A tyrosine, the first of an adjacent pair on a helix, marks the binding site on this target, an RNA polymerase sigma factor 70 region 4 type 2 domain-containing protein from Streptomyces. The binder is a helical miniprotein of 80 residues. All structures and outcomes here are computed rather than measured, and real binding may differ.

Target sequence: MPGHLSHARLAPPRPTPPWSRSVTHTVHSPHPYADPAYRSLARLLALAVAEELESMPAAQRQVLVLRYYADLPIREIALVLHVPEGTIKSRLHTAQAAMRARLRQVKVI

Starting binder sequence: MSEEEEHEELFRDIEEFYETGDEEIEDKVLVQIFHFIKTGNFSKEVLRRLREELGKDIAKSKAFPPLYLLASILLSEKEE

Backbone model:
């Protein structure tokens, strides 16, 4: 049995397991986010969104990455891609609709 | 615990994650968001605040950009 843990997990004032202290101490029911299965599913949800984005056509992926991964405002995306802002707004709208459909198909939403 | 209290706990945990970088706090935040998504336990106002909080430092977690996109998609649905 490994009894060796990193120091950050054992002693620091901040990184205690929060599900046992901050979530359930007021209400006596176990909270769903303390469930190990929910931890796995939560990480899979973020990965599923990223995987669907990777599978999109390159043009749609490009505007979503610039907007949501690089956090560029529309005017800066327009400058980078050398197209009008209205074109970026239209491309984002179309790409978001396509992403929504994909996420529904794989039950993310 | 009430829905309002659960939402405030999420936003408090996001703040704590920004302050500490603690992976256990990050996991808790991700589970809370997952729970809200699957139960539909969010309003337009909560989704807007979630998107704002995730966007404060989008690179703080590898999970934040996909969730920022997801929150934005869900917001557009509620505005239709």
């Amino acid at each position: 049995m490994p009894g060796h843990l990193s120091h950050a997990r054992l002693a620091p004032p901040r990184p205690t397991p929060p599900w046992s202290r901050s979530v359930t101490h007021t209400v006596h029911s176990p909270h769903p986010y303390a469930d190990p299965a929910y931890r796995s599913l939560a990480r899979l949800l973020a990965l599923a969104v990223a995987e669907e984005l990777e599978s999109m056509p390159a043009a749609q992926r490009q505007v979503l990455v610039l907007r949501y991964y690089a956090d560029l405002p529309i005017r800066e995306i327009a400058l980078v891609l050398h197209v009008p802002e209205g074109t970026i707004k239209s491309r984002l709208h179309t790409a978001q609709a396509a992403m929504r459909a994909r996420l529904r198909q794989v039950k993310v939403i | 615990m009430s829905e309002e209290e659960e939402h405030e706990e999420l936003f408090r945990d996001i703040e704590e994650f920004y302050e500490t970088g603690d992976e256990e706090i990050e996991d808790k935040v991700l589970v809370q968001i997952f729970h809200f998504i699957k139960t539909g336990n969010f309003s337009k106002e909560v989704l807007r605040r979630l998107r704002e909080e995730l966007g404060k430092d989008i690179a703080k977690s590898k999970a934040f950009p996909p969730l920022y996109l997801l929150a934005s998609i869900l917001l557009s649905e509620k505005e239709e």

The binder meets the site mainly through helices 2 and 4. Every change is made in the binder, and each design is compared with the current lead, which at first is the starting sequence.

With M1G+L69K, predicted binding weakens sharply. Binder M1 makes no lasting contact, but L69, on helix 4, rests against target Y68 and M99. The variant has no reliable modelled placement. The likely cause is the cost of burying a charged lysine among hydrophobic side chains, although the two changes are not tested apart.

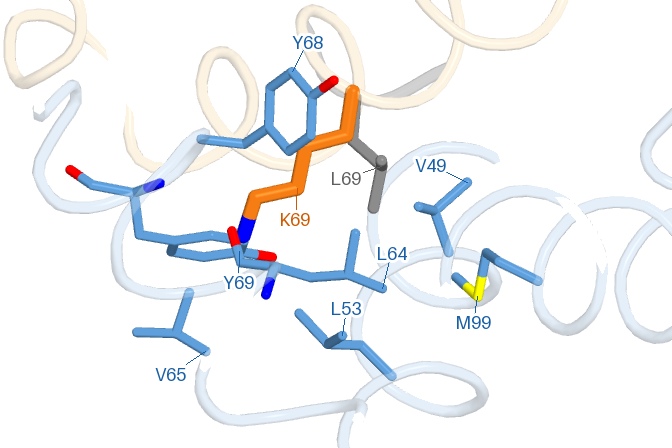
L69K near target Y68, Y69 and M99, with the old side chain gray, the new one orange and target residues blue. These views use one predicted model apiece and draw its polar contacts as dashes; the text counts only contacts that most of the models share.

In silico, K28R+S76D should raise affinity for the target. On helix 2, residue 28 moves from target Y33 to target H31. On helix 4, residue 76 trades a hydrogen bond to target R100 for one to target Y68, a plausible partner for a carboxylate. The binder shifts, and its P65 gains a backbone hydrogen bond to target Y69. Either change could be responsible, and both pass into the current lead.

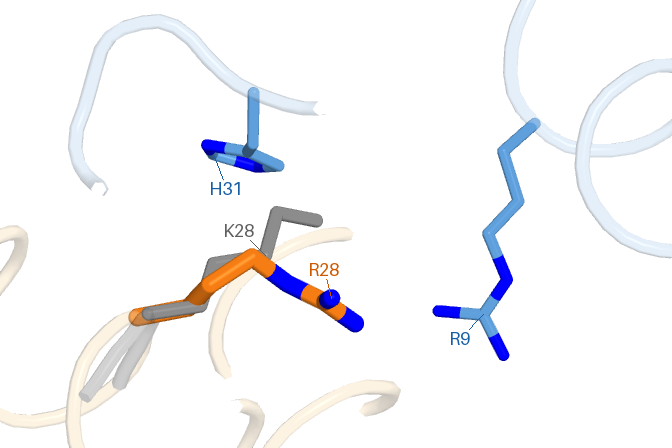
K28R beside target R9 and H31.

The calculation for F34I+P66Y gives much weaker binding. Binder F34, on helix 2, lies across target Y38, L41, A42 and L45; isoleucine keeps the aliphatic neighbors but misses Y38. At the start of helix 4, tyrosine retains the proline's contacts with target A46, V49 and A50 and extends to target L53. The binder nevertheless shifts, and its E24 loses a salt bridge to target R39. The lost ring, the added bulk or both may spoil the fit.

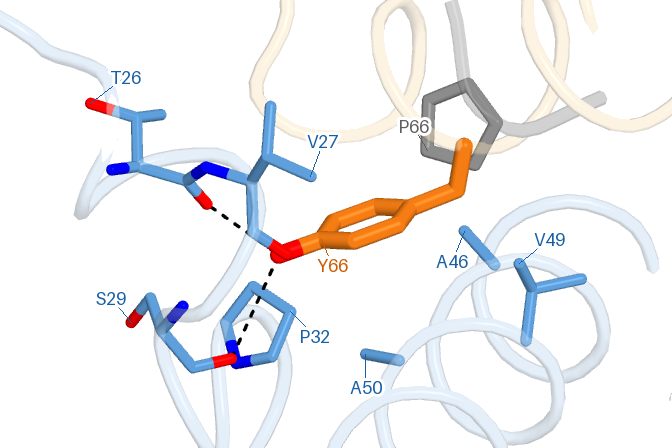
P66Y with target A46, V49 and A50.

The expected effect of L30F+I73T is greatly reduced engagement. Binder L30 leans on target R43, while I73, on helix 4, fits among target Y68, Q96 and M99. No dependable complex emerges. Phenylalanine may crowd the arginine, and the smaller, polar threonine may fill its site poorly.

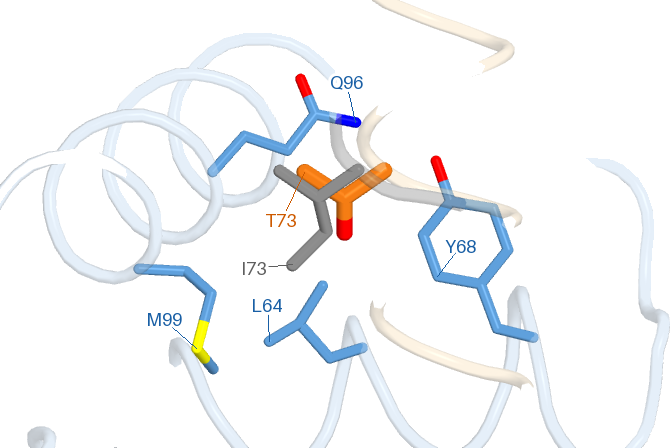
I73T among target L64, Y68, Q96 and M99.

The predicted outcome of H35F+R51H is no real change in binding. Binder H35 only grazes target Y38, whereas phenylalanine settles against it and target P17 and P18. On helix 3, however, histidine gives up the salt bridge from binder R51 to target D71. A gain and a loss may cancel, and neither change is kept.

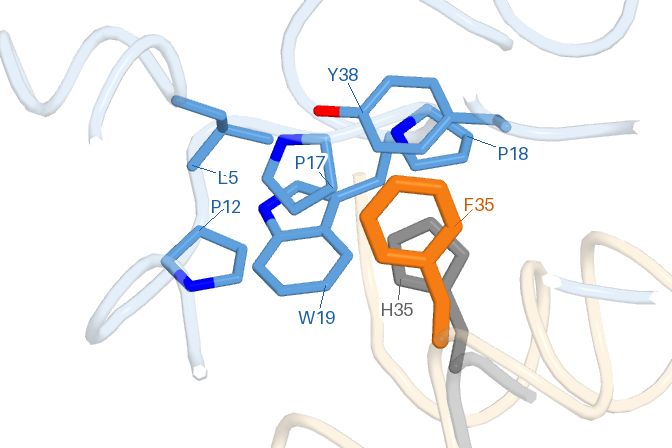
H35F near target P17, P18 and Y38.

With V31F+F36A, modelled binding falls steeply. Position 36 has no steady target contact as either residue, though alanine could loosen the binder's own core. Binder V31 nestles among target Y33, Y38 and R39. Phenylalanine keeps the tyrosines but loses R39, and the salt bridge from binder E24 to that arginine breaks as the binder moves. The ring may be too large for this spot.

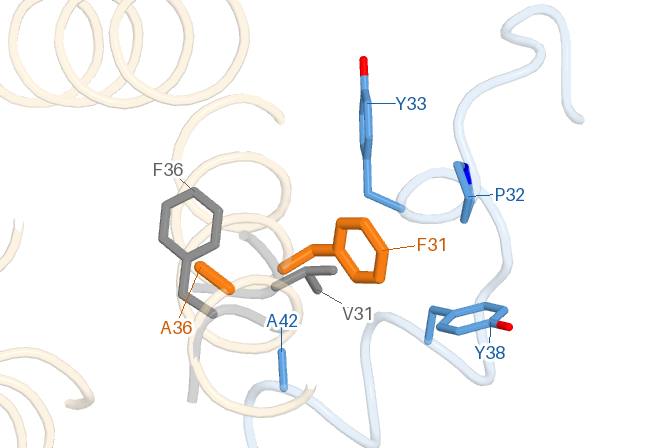
V31F+F36A, shown with target P32, Y33, Y38 and A42.

According to the model, S2M+E16Y should not alter affinity. Neither position, in the opening loop or on helix 1, holds a steady contact with the target before or after. The binder moves without evident benefit, and the current lead stands.

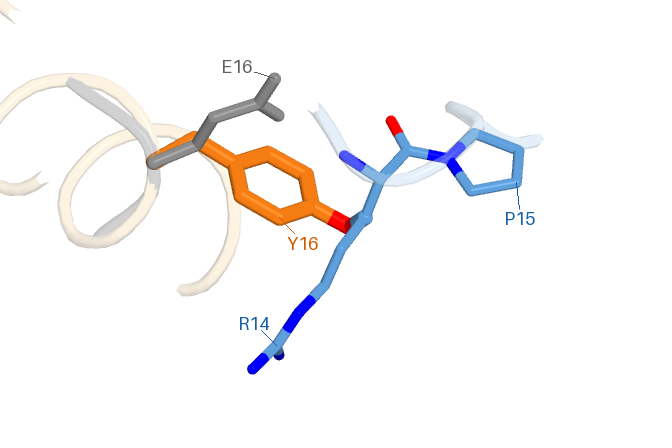
E16Y near target R14 and P15.

For R12W+V31F, the computed result is weaker binding. Tryptophan on helix 1 removes a positive charge near target R9 and lies along target R14, P15, P17 and P18. Yet binder F31 again loses target R39, and the salt bridge from binder E24 goes too. The same losses with different accompanying changes point toward V31F as the liability.

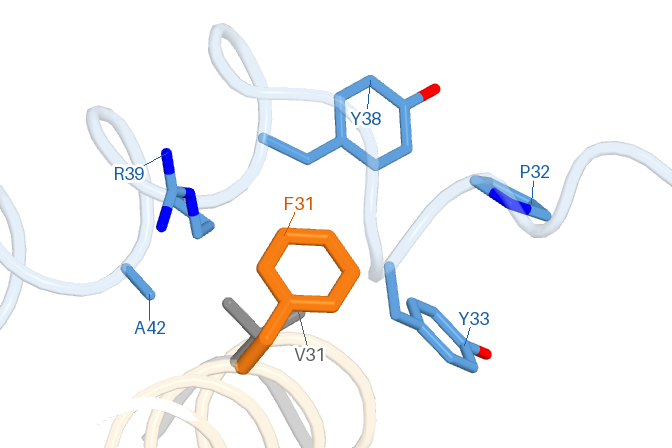
V31F among target P32, Y33, Y38, R39 and A42.

F34S is predicted to reduce engagement severely. Serine remains near target L41, A42 and L45 but cannot reach target Y38. The binder slips, losing salt bridges from its E24 to target R39 and from its E26 to target R43. Because this change stands alone, it shows that position 34 matters; the ring probably anchors helix 2 so that its acidic residues meet their partners.

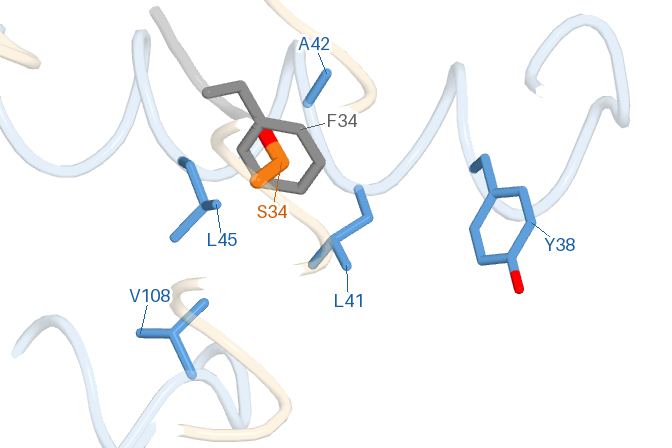
F34S facing target Y38, L41, A42, L45 and V108.

The expected outcome of E23K is a gain in binding. Binder E23 only brushes target R43, and lysine makes no lasting contact. Elsewhere, binder K38 gains target I109 while binder L69 loses target Y69. These contacts do not explain the gain, especially as an acid beside an arginine would normally seem favorable. E23K joins the current lead.

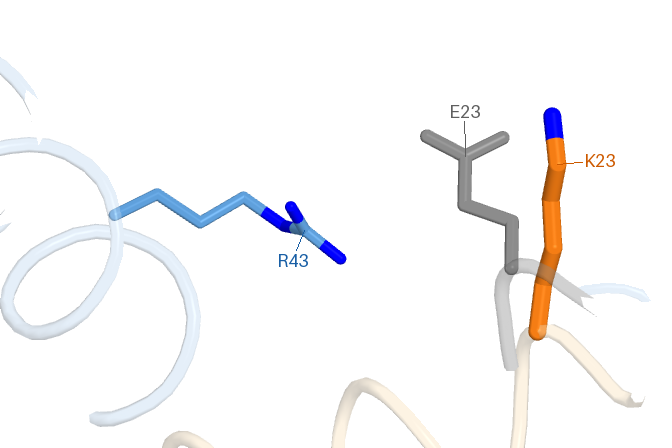
E23K near target R43.

With V31E+F34M, predicted binding weakens greatly. Glutamate at 31 stays by target Y38 and R39 but leaves target Y33 for A34. Methionine at 34 keeps most of the ring's neighbors, except target V108, and binder D27 and L30 both part from target R43. A charge among aromatic rings and a flexible chain in place of a flat one could each contribute.

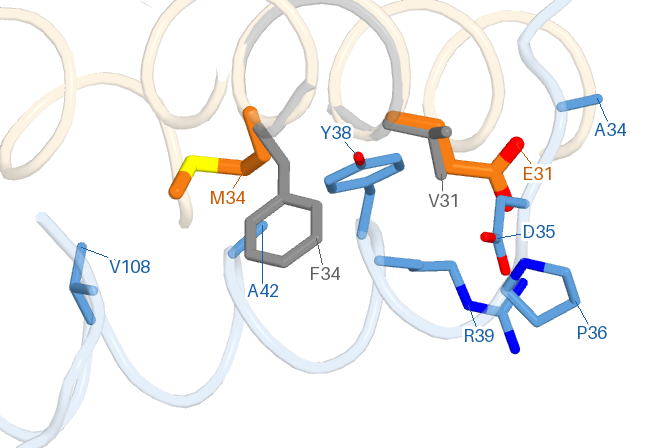
V31E+F34M, shown with target A34, Y38, R39, A42 and V108.

In silico, F34K should lower affinity drastically. The phenylalanine's contacts with target Y38, L41, A42, L45 and V108 give way to a complex that cannot be placed with confidence. This hydrophobic patch appears to offer nothing to offset a buried positive charge.

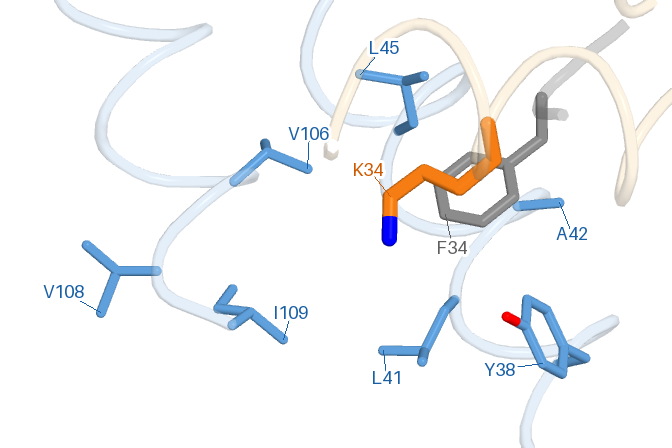
F34K among target Y38, L41, A42, L45 and V108.

The calculation for E16M+E26D gives weaker binding. Position 16 stays clear of the target, while the shorter aspartate at 26 loses the glutamate's marginal contact with target R43. Salt bridges from binder D27 to target R39 and from binder D76 to target R67 also disappear. Reduced acidic reach may contribute, but the changes are not separated.

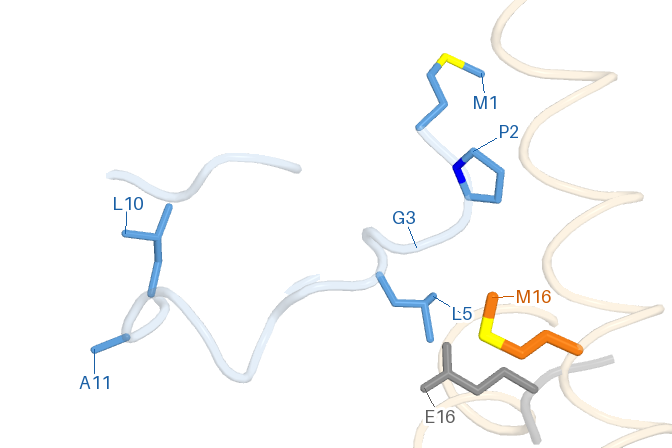
E16M near target M1, P2, L5 and L10.

The modelled effect of D13P+F34Y is engagement comparable to that of the current lead. Proline on helix 1 gives up a faint contact with target H31. Tyrosine at 34 preserves the contacts with target Y38, L41, A42 and L45, though not V108. The result is consistent with a need for an aromatic ring here, and neither change is kept.

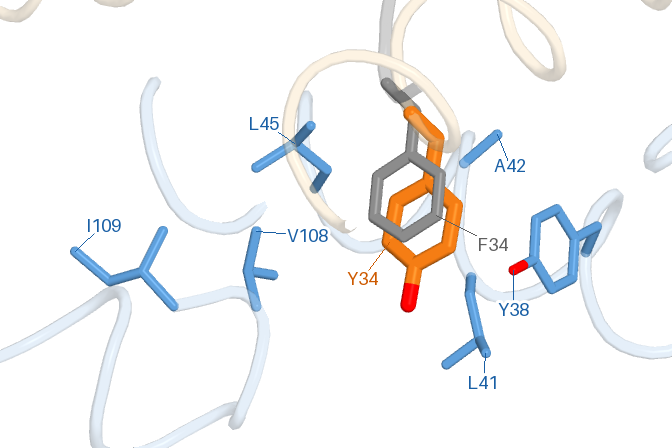
F34Y against target Y38, L41, A42 and L45.

The predicted outcome of I37L is a large loss of binding. Binder I37, on helix 2, lightly touches target L45 and I109, and leucine retains only L45. The binder shifts, and its own Y68 loses both a hydrogen bond to the backbone of target Y68 and side-chain contact with that residue. So slight a local difference hardly explains the loss, though isoleucine's branching may help position the helices.

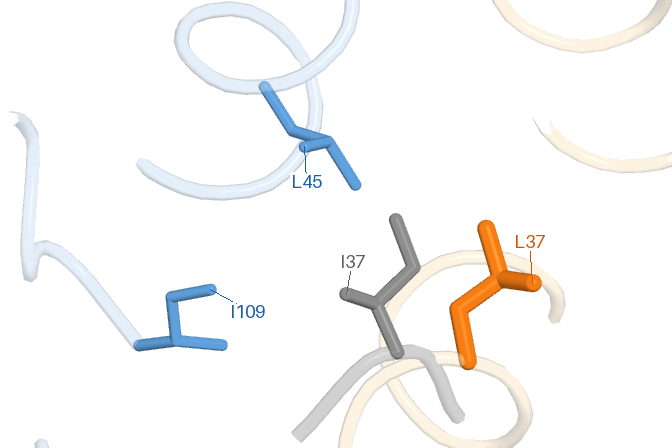
I37L beside target L45 and I109.

With E9N+E80Q, computed binding improves. Asparagine on helix 1 replaces a hydrogen bond to target H31 with a glancing contact, and terminal residue 80 stays away from the target. Elsewhere, binder I37 closes on target L45 and binder L54 and L69 meet target Y69, although binder D27 loses its salt bridge to target R39. Better hydrophobic seating may account for the gain, but neither change can be credited alone. Both enter the current lead.

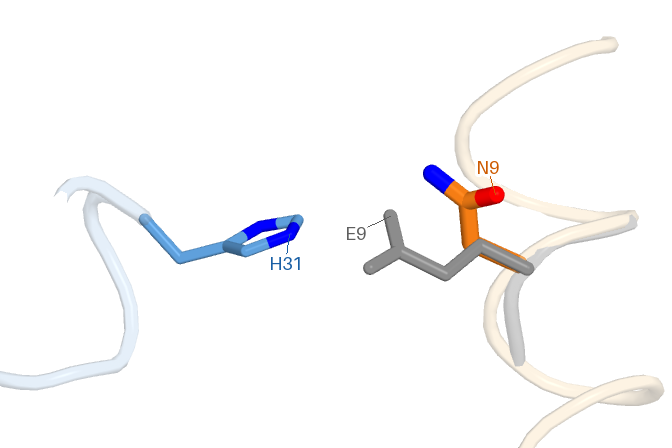
E9N beside target H31.

The model indicates that E16L+I73V should lower affinity substantially. Leucine at 16 loses only a faint contact with target S20. Valine at 73 still meets target Y68 and Q96 but falls short of target M99. Since other substitutions at 16 accompany milder outcomes, and the I73T design also fares badly, shortening I73 is the more likely cause.

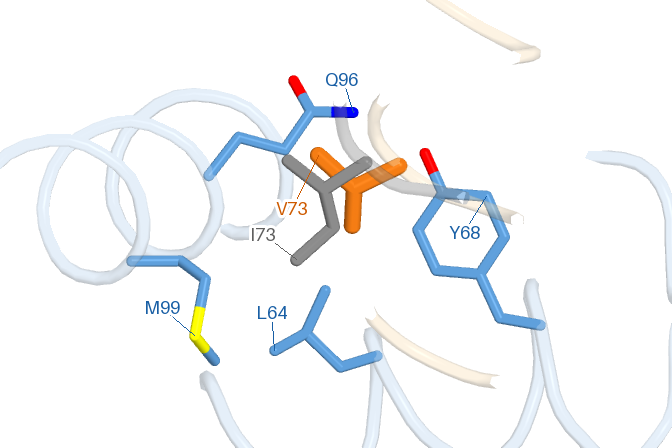
I73V among target L64, Y68, Q96 and M99.

The best design overall carries E9N+E23K+K28R+S76D+E80Q. It is predicted to bind far better than the starting sequence, with a confidently modelled interface.

Final binder sequence: MSEEEEHENLFRDIEEFYETGDKEIEDRVLVQIFHFIKTGNFSKEVLRRLREELGKDIAKSKAFPPLYLLASILLDEKEQ

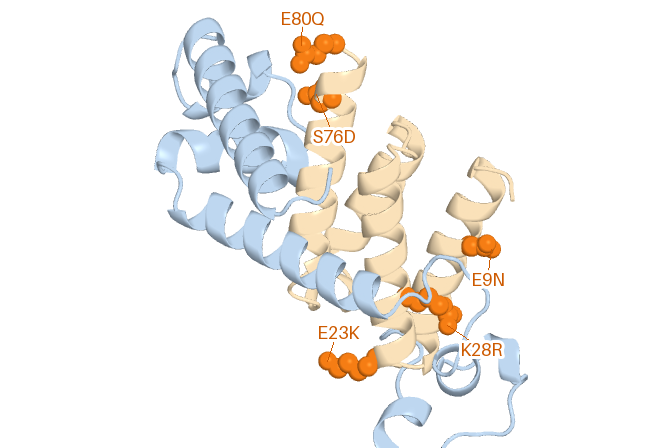
The final complex, with the target pale blue, the binder pale orange and side chains that differ from the start as orange spheres.

For this target, the predictions favor a binder that covers two hydrophobic surfaces with closely matched side chains. On helix 2, they favor phenylalanine, or perhaps tyrosine, at 34 over target Y38, L41, A42 and L45, flanked by a compact valine at 31 and isoleucine at 37. On helix 4, the favored design keeps proline at 66 against target A46, V49 and A50, leucine at 69 against target Y68 and Y69, and isoleucine at 73, long enough to reach target M99. Binder L67 and L70 complete the cover over target L45.

Around these surfaces, the favored design pairs opposite charges: binder E24 with target R39, binder E26 and D27 with target R43, binder D76 with target R67, binder E77 with target R100, and binder R51 with target D71. The predictions argue most firmly against serine or lysine at 34 and leucine at 37. From paired changes, they also caution against charge at 31 or 69, added bulk at 30, 31 or 66, and a shorter side chain at 73. The modelled gains come from polar changes at or beyond the rim that leave the hydrophobic anchors intact.